A binder for this site on a bacterial DUF5615 domain-containing protein faced a problem of mixed chemistry. Leucine, isoleucine and cysteine lay among glutamates along an exposed helix, so nonpolar surface had to be covered without stranding the nearby charges away from water or a polar partner.

Target sequence: MARFLADENFNNQIVRGILRQSPDIDIVRVQDVDLSGADDPTVLAWASQEGRIVLTHDVATMTTFAYQRIQAGLSMPGLFEVSRRVPVGLAIEEIILIAECSIEGEWEGQVIFLPLR

Starting design, a minibinder of 64 residues: SRIEFMRKAQKAGGLRPFRELVKELKRKKGIKGIKSMKEFNRWFEFVVKEYKKRYPEIAKKMEQ

All structures and binding effects described here were computed, and none was measured. Each variant was made from, and compared with, the best design up to that point, called the template.

## Variant 1: Arg19Lys

Arg19Lys, in the binder's second helix, weakened predicted binding. Arginine had hydrogen-bonded to target Gln21 and rested against Glu93 and Ile96. The variant could not be placed reliably on the target, so contacts could not explain the decline. The starting design remained the template.

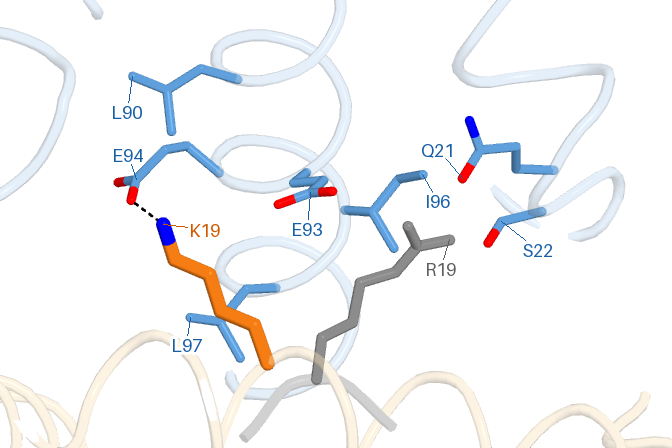
Arg19Lys, with the old side chain gray, the new one orange, and target residues including Gln21, Glu93 and Ile96 blue. In every panel, a dashed line is a polar contact in that particular model; the description keeps to bonds found in a majority of the models.

## Variant 2: Leu15Ser

Predicted binding was about the same after Leu15Ser in the second helix, and leucine was retained. Serine exchanged packing against target Glu94 and Leu97 for a hydrogen bond to Glu93. Binder Arg16 lost its salt bridge to that glutamate, and binder Ile3 left target Ile98. The new bond may have offset these losses.

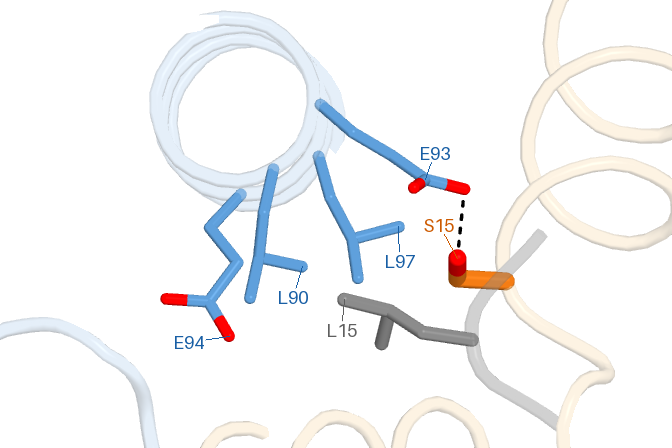
Leu15Ser beside target Glu93, Glu94 and Leu97.

## Variant 3: Phe44Trp

Phe44Trp, in the third helix, was level with the template by the score and was not adopted. Either ring lay against target Cys101, suggesting room for a larger aromatic group but no reward for it.

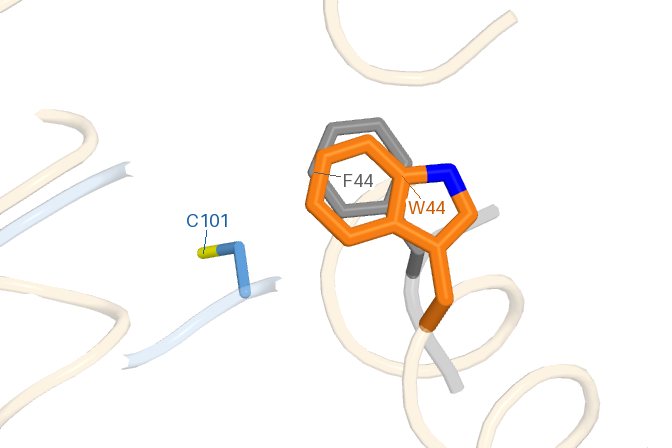
Phe44Trp beside target Cys101.

## Variant 4: Phe40Arg

The third-helix substitution Phe40Arg was inferior by the score and was dropped. Phenylalanine had covered target Cys101, Ser102 and Ile103, where the helix ran into a loop. A charged group probably suited this largely nonpolar patch poorly, although the variant's position on the target was too uncertain to confirm this.

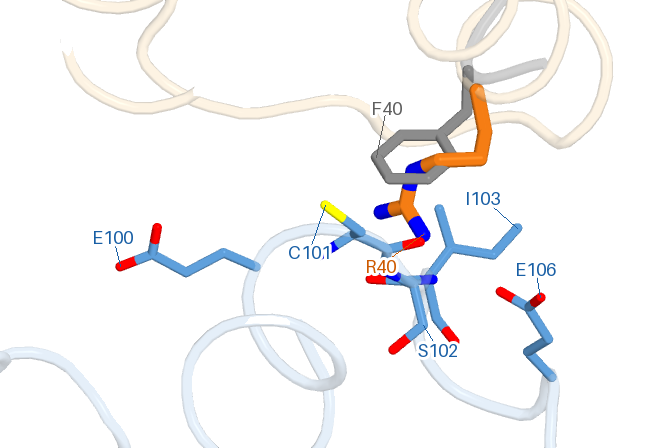
Phe40Arg, superimposed on the template's pose, near target Cys101, Ser102 and Ile103.

## Variant 5: Ile3Met and Phe18Leu

Together, Ile3Met in the first helix and Phe18Leu in the second made predicted binding much stronger. Their partners were unchanged: residue 3 met target Ile98, Trp107 and Leu116, and residue 18 met target Leu97. Flexible methionine or smaller leucine may have fitted these nonpolar surfaces more comfortably, but their effects could not be separated. The variant became the template.

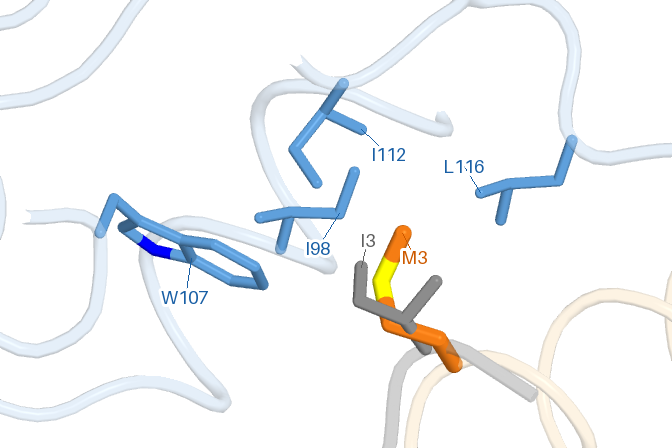
Ile3Met among target Ile98, Trp107, Ile112 and Leu116.

## Variant 6: Arg2Lys

Arg2Lys, in the first helix, was superior by the score and was carried forward. Lysine preserved the hydrogen bond to the backbone of target Cys101 and the salt bridge to Glu106. It also packed against Cys101, which may have improved the fit while keeping the charge pair intact.

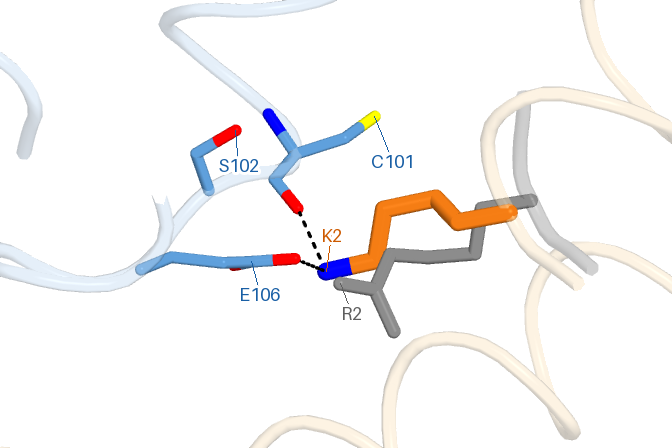
Arg2Lys near target Cys101, Ser102 and Glu106.

## Variant 7: Arg7Glu

Reversing a first-helix charge with Arg7Glu left predicted binding essentially unchanged. Both side chains leaned on target Leu116 and Arg117, and binder Lys11 gained a hydrogen bond to the latter's backbone. The sign of the charge seemed to matter little here, and arginine stayed.

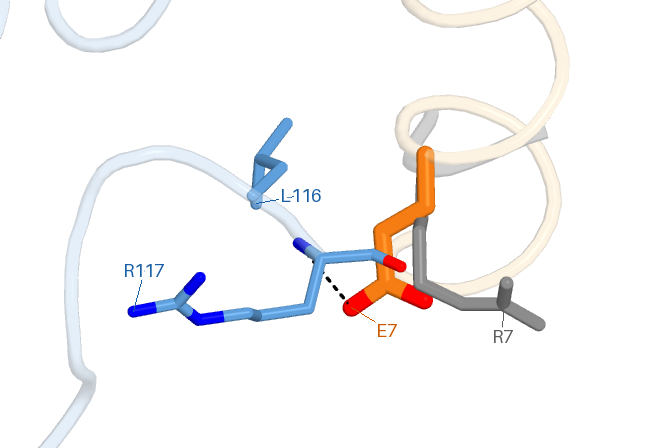
Arg7Glu alongside target Leu116 and Arg117.

## Variant 8: Phe40Leu

Predicted binding was stronger with Phe40Leu, which entered the template. Of the ring's target partners, Cys101, Ser102 and Ile103, leucine kept only Ile103, while binder Trp43 regained a contact with Cys101 seen in the starting design. Taken with the arginine result, this suggested that a compact nonpolar side chain fitted the position best.

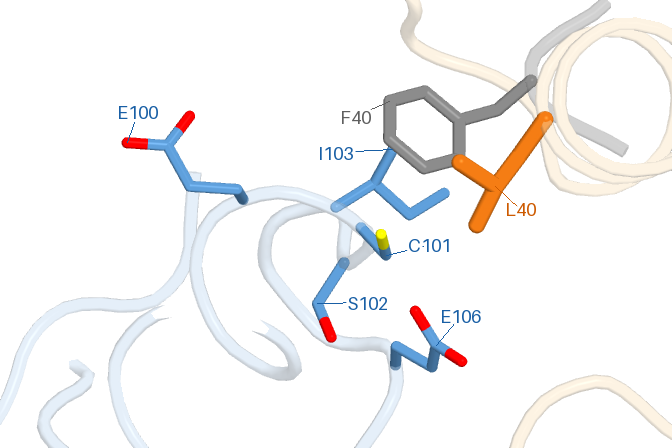
Phe40Leu near target Cys101, Ser102 and Ile103.

## Variant 9: Phe44Ser

Phe44Ser gave weaker predicted binding and was set aside. Serine made no lasting contact in place of the ring on target Cys101. Binder Lys2 and Met6 also lost their packing on that cysteine, and Leu15 left target Glu94, although binder Met3 picked up target Leu116 again. The ring probably helped organize the side chains around Cys101.

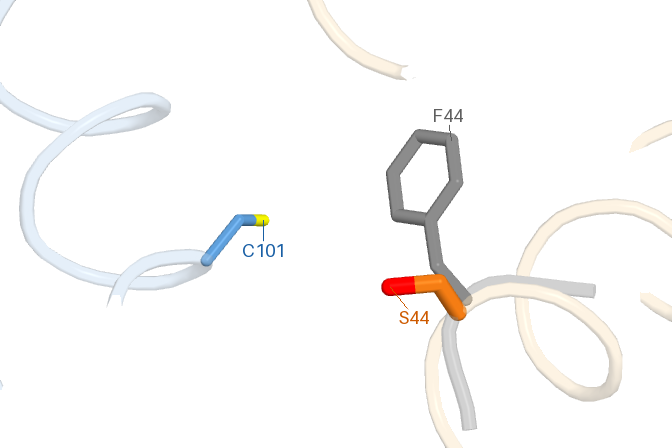
Phe44Ser beside target Cys101.

## Variant 10: Arg19Lys and Ile34Phe

Combining Arg19Lys with the loop substitution Ile34Phe proved superior by the score, and both were kept. Lys19 retained the hydrogen bond to target Gln21 and packing along Glu93, Ile96 and Leu97, but lacked arginine's salt bridge to Glu93. Phe34, like isoleucine, rested on target Ile103. Binder Met3 and Leu40 gained contacts with target Leu116 and Ser102, respectively, while binder Leu15 lost target Glu94.

Because Arg19Lys alone had been unfavorable, the larger loop residue was a plausible source of the gain. The template had changed in between, however, so neither substitution could be credited separately.

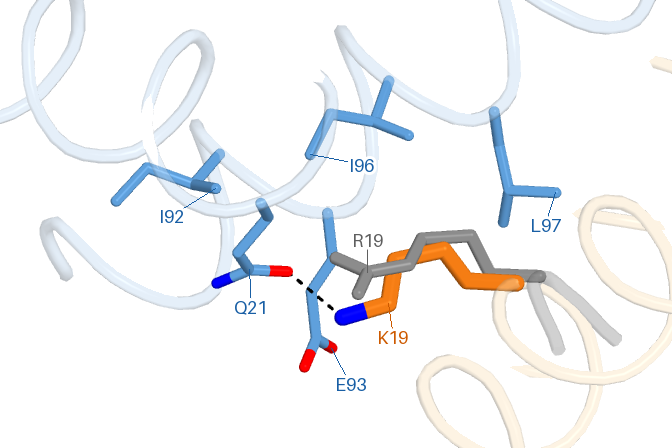
Arg19Lys near target Gln21, Glu93, Ile96 and Leu97.

## Variant 11: Ser36Met

Predicted binding became much weaker with the loop substitution Ser36Met, which was discarded. Serine had only grazed target Ile103, and methionine found no steady partner, so local contacts explained little. Farther away, binder Lys23 and Lys26 lost hydrogen bonds to the backbones of target Gln21 and Glu100, and Lys26 gained a salt bridge to target Asp24. The substitution may have disturbed how the second helix was seated.

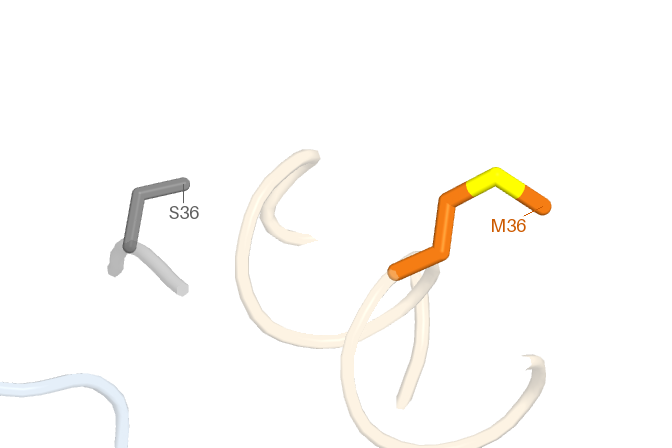
Ser36Met, with the template superimposed on the new pose and no target residue near enough to draw.

## Variant 12: Phe44Thr

By the score, Phe44Thr was far inferior, and phenylalanine stayed. Like serine, threonine failed to hold target Cys101, and binder Met6 again lost that cysteine. The salt bridge from binder Lys26 to target Glu100 also disappeared. The series at position 44 pointed to a need for a large hydrophobic side chain.

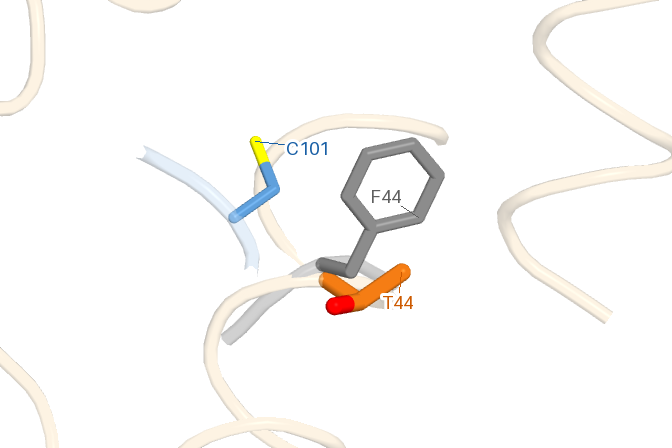
Phe44Thr beside target Cys101.

## Variant 13: Lys23Arg and Ser36Thr

Lys23Arg in the second helix, paired with Ser36Thr, made no appreciable difference to predicted binding. Arginine kept the hydrogen bond to the backbone of target Gln21, added one to Ser22, and lay against Ser22 and Glu100. Threonine, like serine, just brushed target Ile103. Packing lost by binder Met3 and Lys19 may have cancelled the additions. Neither substitution was retained.

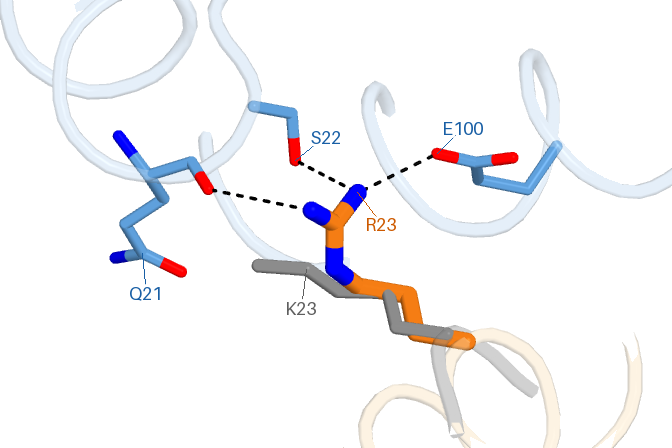
Lys23Arg near target Gln21, Ser22 and Glu100.

## Variant 14: Arg16Ala and Lys26Leu

The second-helix pair Arg16Ala and Lys26Leu greatly weakened predicted binding and was rejected. Ala16 lost the packing and salt bridge with target Glu93. Leu26 still touched target Glu100 but could supply neither lysine's salt bridge nor its hydrogen bond to the backbone. The binder shifted, drawing its Met3 and Met6 off target Ile98 and Leu97, despite new salt bridges from its Lys19 and Lys23. One or both of the original charges probably helped hold the interface in register.

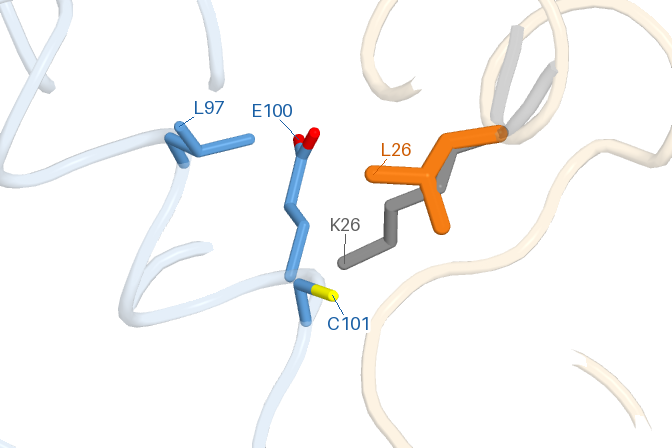
Lys26Leu near target Leu97, Glu100 and Cys101, with the template superimposed on the new pose.

## Variant 15: Lys2Arg and Met6Ile

With Lys2Arg and Met6Ile in the first helix, the variant was comparable by the score, and the template stood. Arg2 maintained the polar links to target Cys101 and Glu106 but lost packing on the cysteine. Ile6 kept target Leu97 and Leu116 while giving up Ile98 and Cys101. The contacts did not explain why this sparser packing carried no clear cost.

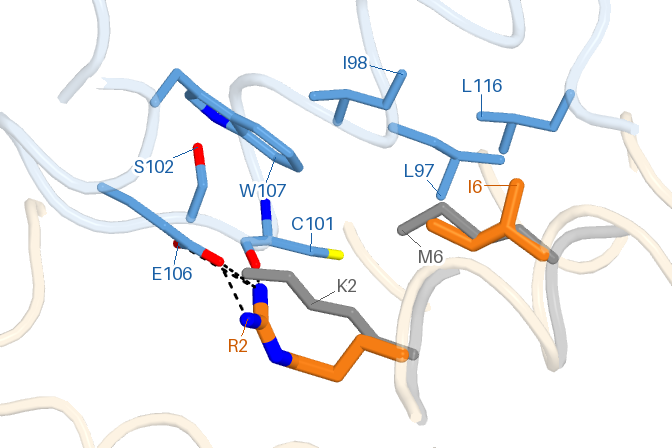
Lys2Arg and Met6Ile near target Leu97, Ile98, Cys101, Glu106 and Leu116.

## Variant 16: Trp43Phe

Predicted binding held steady after Trp43Phe in the third helix, and tryptophan was kept. The smaller ring no longer reached target Cys101 consistently, while binder Leu15 gained packing on target Glu94 and binder Lys23 a hydrogen bond to target Ser22. Contact with the cysteine appeared more dispensable from position 43 than from position 44.

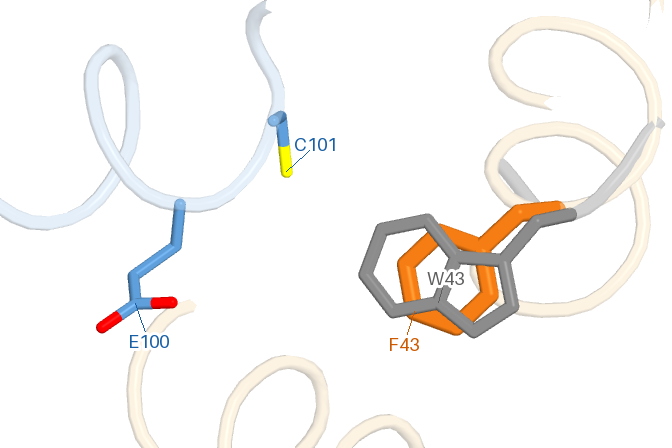
Trp43Phe near target Glu100 and Cys101.

## Variant 17: Lys32Arg

The loop substitution Lys32Arg was roughly equivalent by the score and was not taken up. Both residues merely skimmed target Met1, so exchanging one positive side chain for another at this edge presumably altered little.

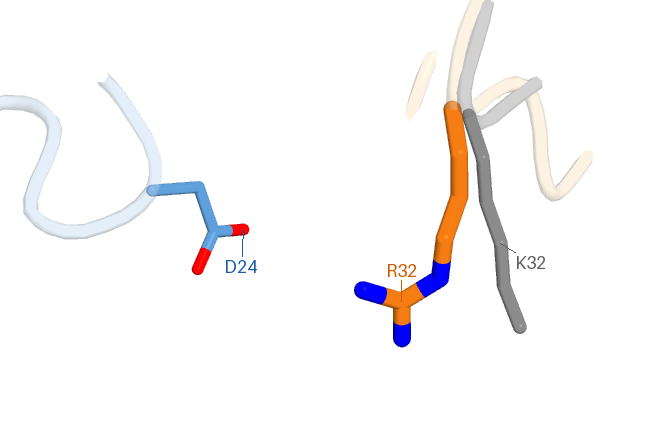
Lys32Arg shown with target Asp24.

## Variant 18: Lys19Leu and Lys26Trp

Lys19Leu with Lys26Trp was far inferior by the score, and both lysines remained. They had supplied hydrogen bonds to target Gln21 and the Glu100 backbone, as well as a salt bridge to Glu100. No dependable arrangement of the new complex emerged. Hydrophobic replacements probably left this polar flank without suitable partners, though the share of each substitution was unknown.

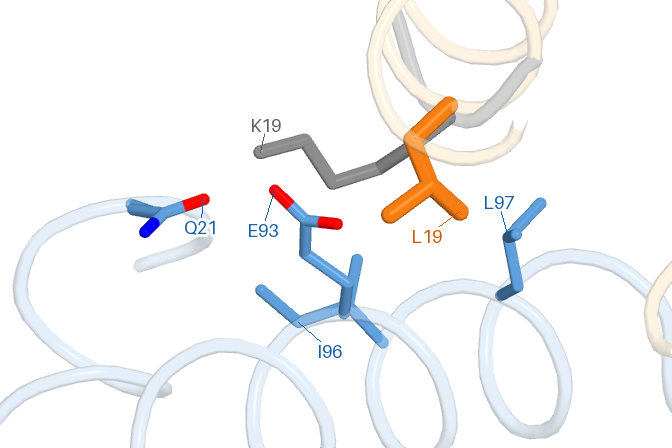
Lys19Leu, superimposed on the template's pose, near target Gln21, Glu93, Ile96 and Leu97.

## Variant 19: Met3Leu and Lys19Arg

Met3Leu and Lys19Arg together left predicted binding much as it was, and neither was adopted. Leu3 retained target Ile98, Trp107 and Leu116 and added Ile112. Arg19 restored the salt bridge to target Glu93, while binder Lys23 lost its hydrogen bond to target Gln21. The added contacts brought no net advantage.

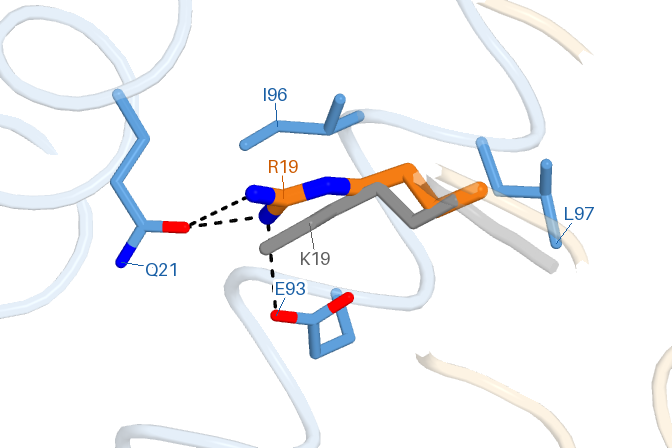
Lys19Arg near target Gln21, Glu93, Ile96 and Leu97.

## The resulting design

The best design overall was variant 10, which carried Arg2Lys, Ile3Met, Phe18Leu, Arg19Lys, Ile34Phe and Phe40Leu. Its predicted binding was much stronger than that of the starting design, and its interface was modelled with confidence.

Final sequence: SKMEFMRKAQKAGGLRPLKELVKELKRKKGIKGFKSMKELNRWFEFVVKEYKKRYPEIAKKMEQ

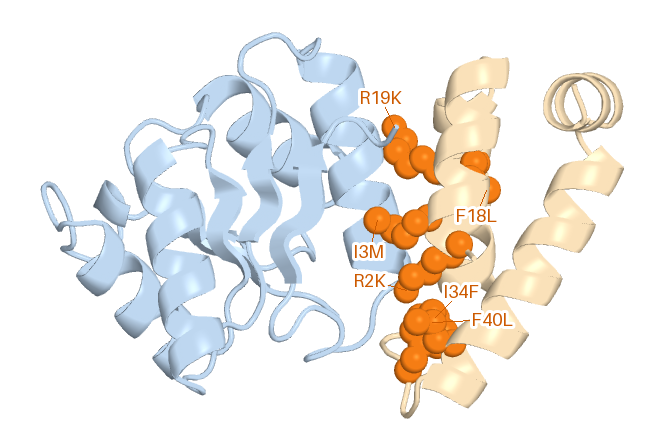
The final complex, with the target pale blue, the binder pale orange, and side chains that differ from the start as orange spheres.

The predictions favored a nonpolar center in which fit seemed to count for more than size. Binder Met3, Met6 and Leu18 covered the patch formed by target Leu97, Ile98, Trp107 and Leu116, with Met3 and Leu18 supported as a pair. Binder Phe34 and a compact Leu40 covered target Ile103, and an aromatic ring at binder position 44 lay over target Cys101.

Around this center, the predictions favored long, positively charged side chains: binder positions 2, 16 and 26 paired with target Glu106, Glu93 and Glu100, respectively, while lysine or arginine at position 19, depending on the surrounding sequence, reached target Gln21. Binder positions 7, 15, 32 and 43 tolerated the replacements tried. The changes to avoid were a small polar residue at 44, arginine at 40, methionine at 36, and nonpolar replacement of Lys26 together with Arg16 or Lys19.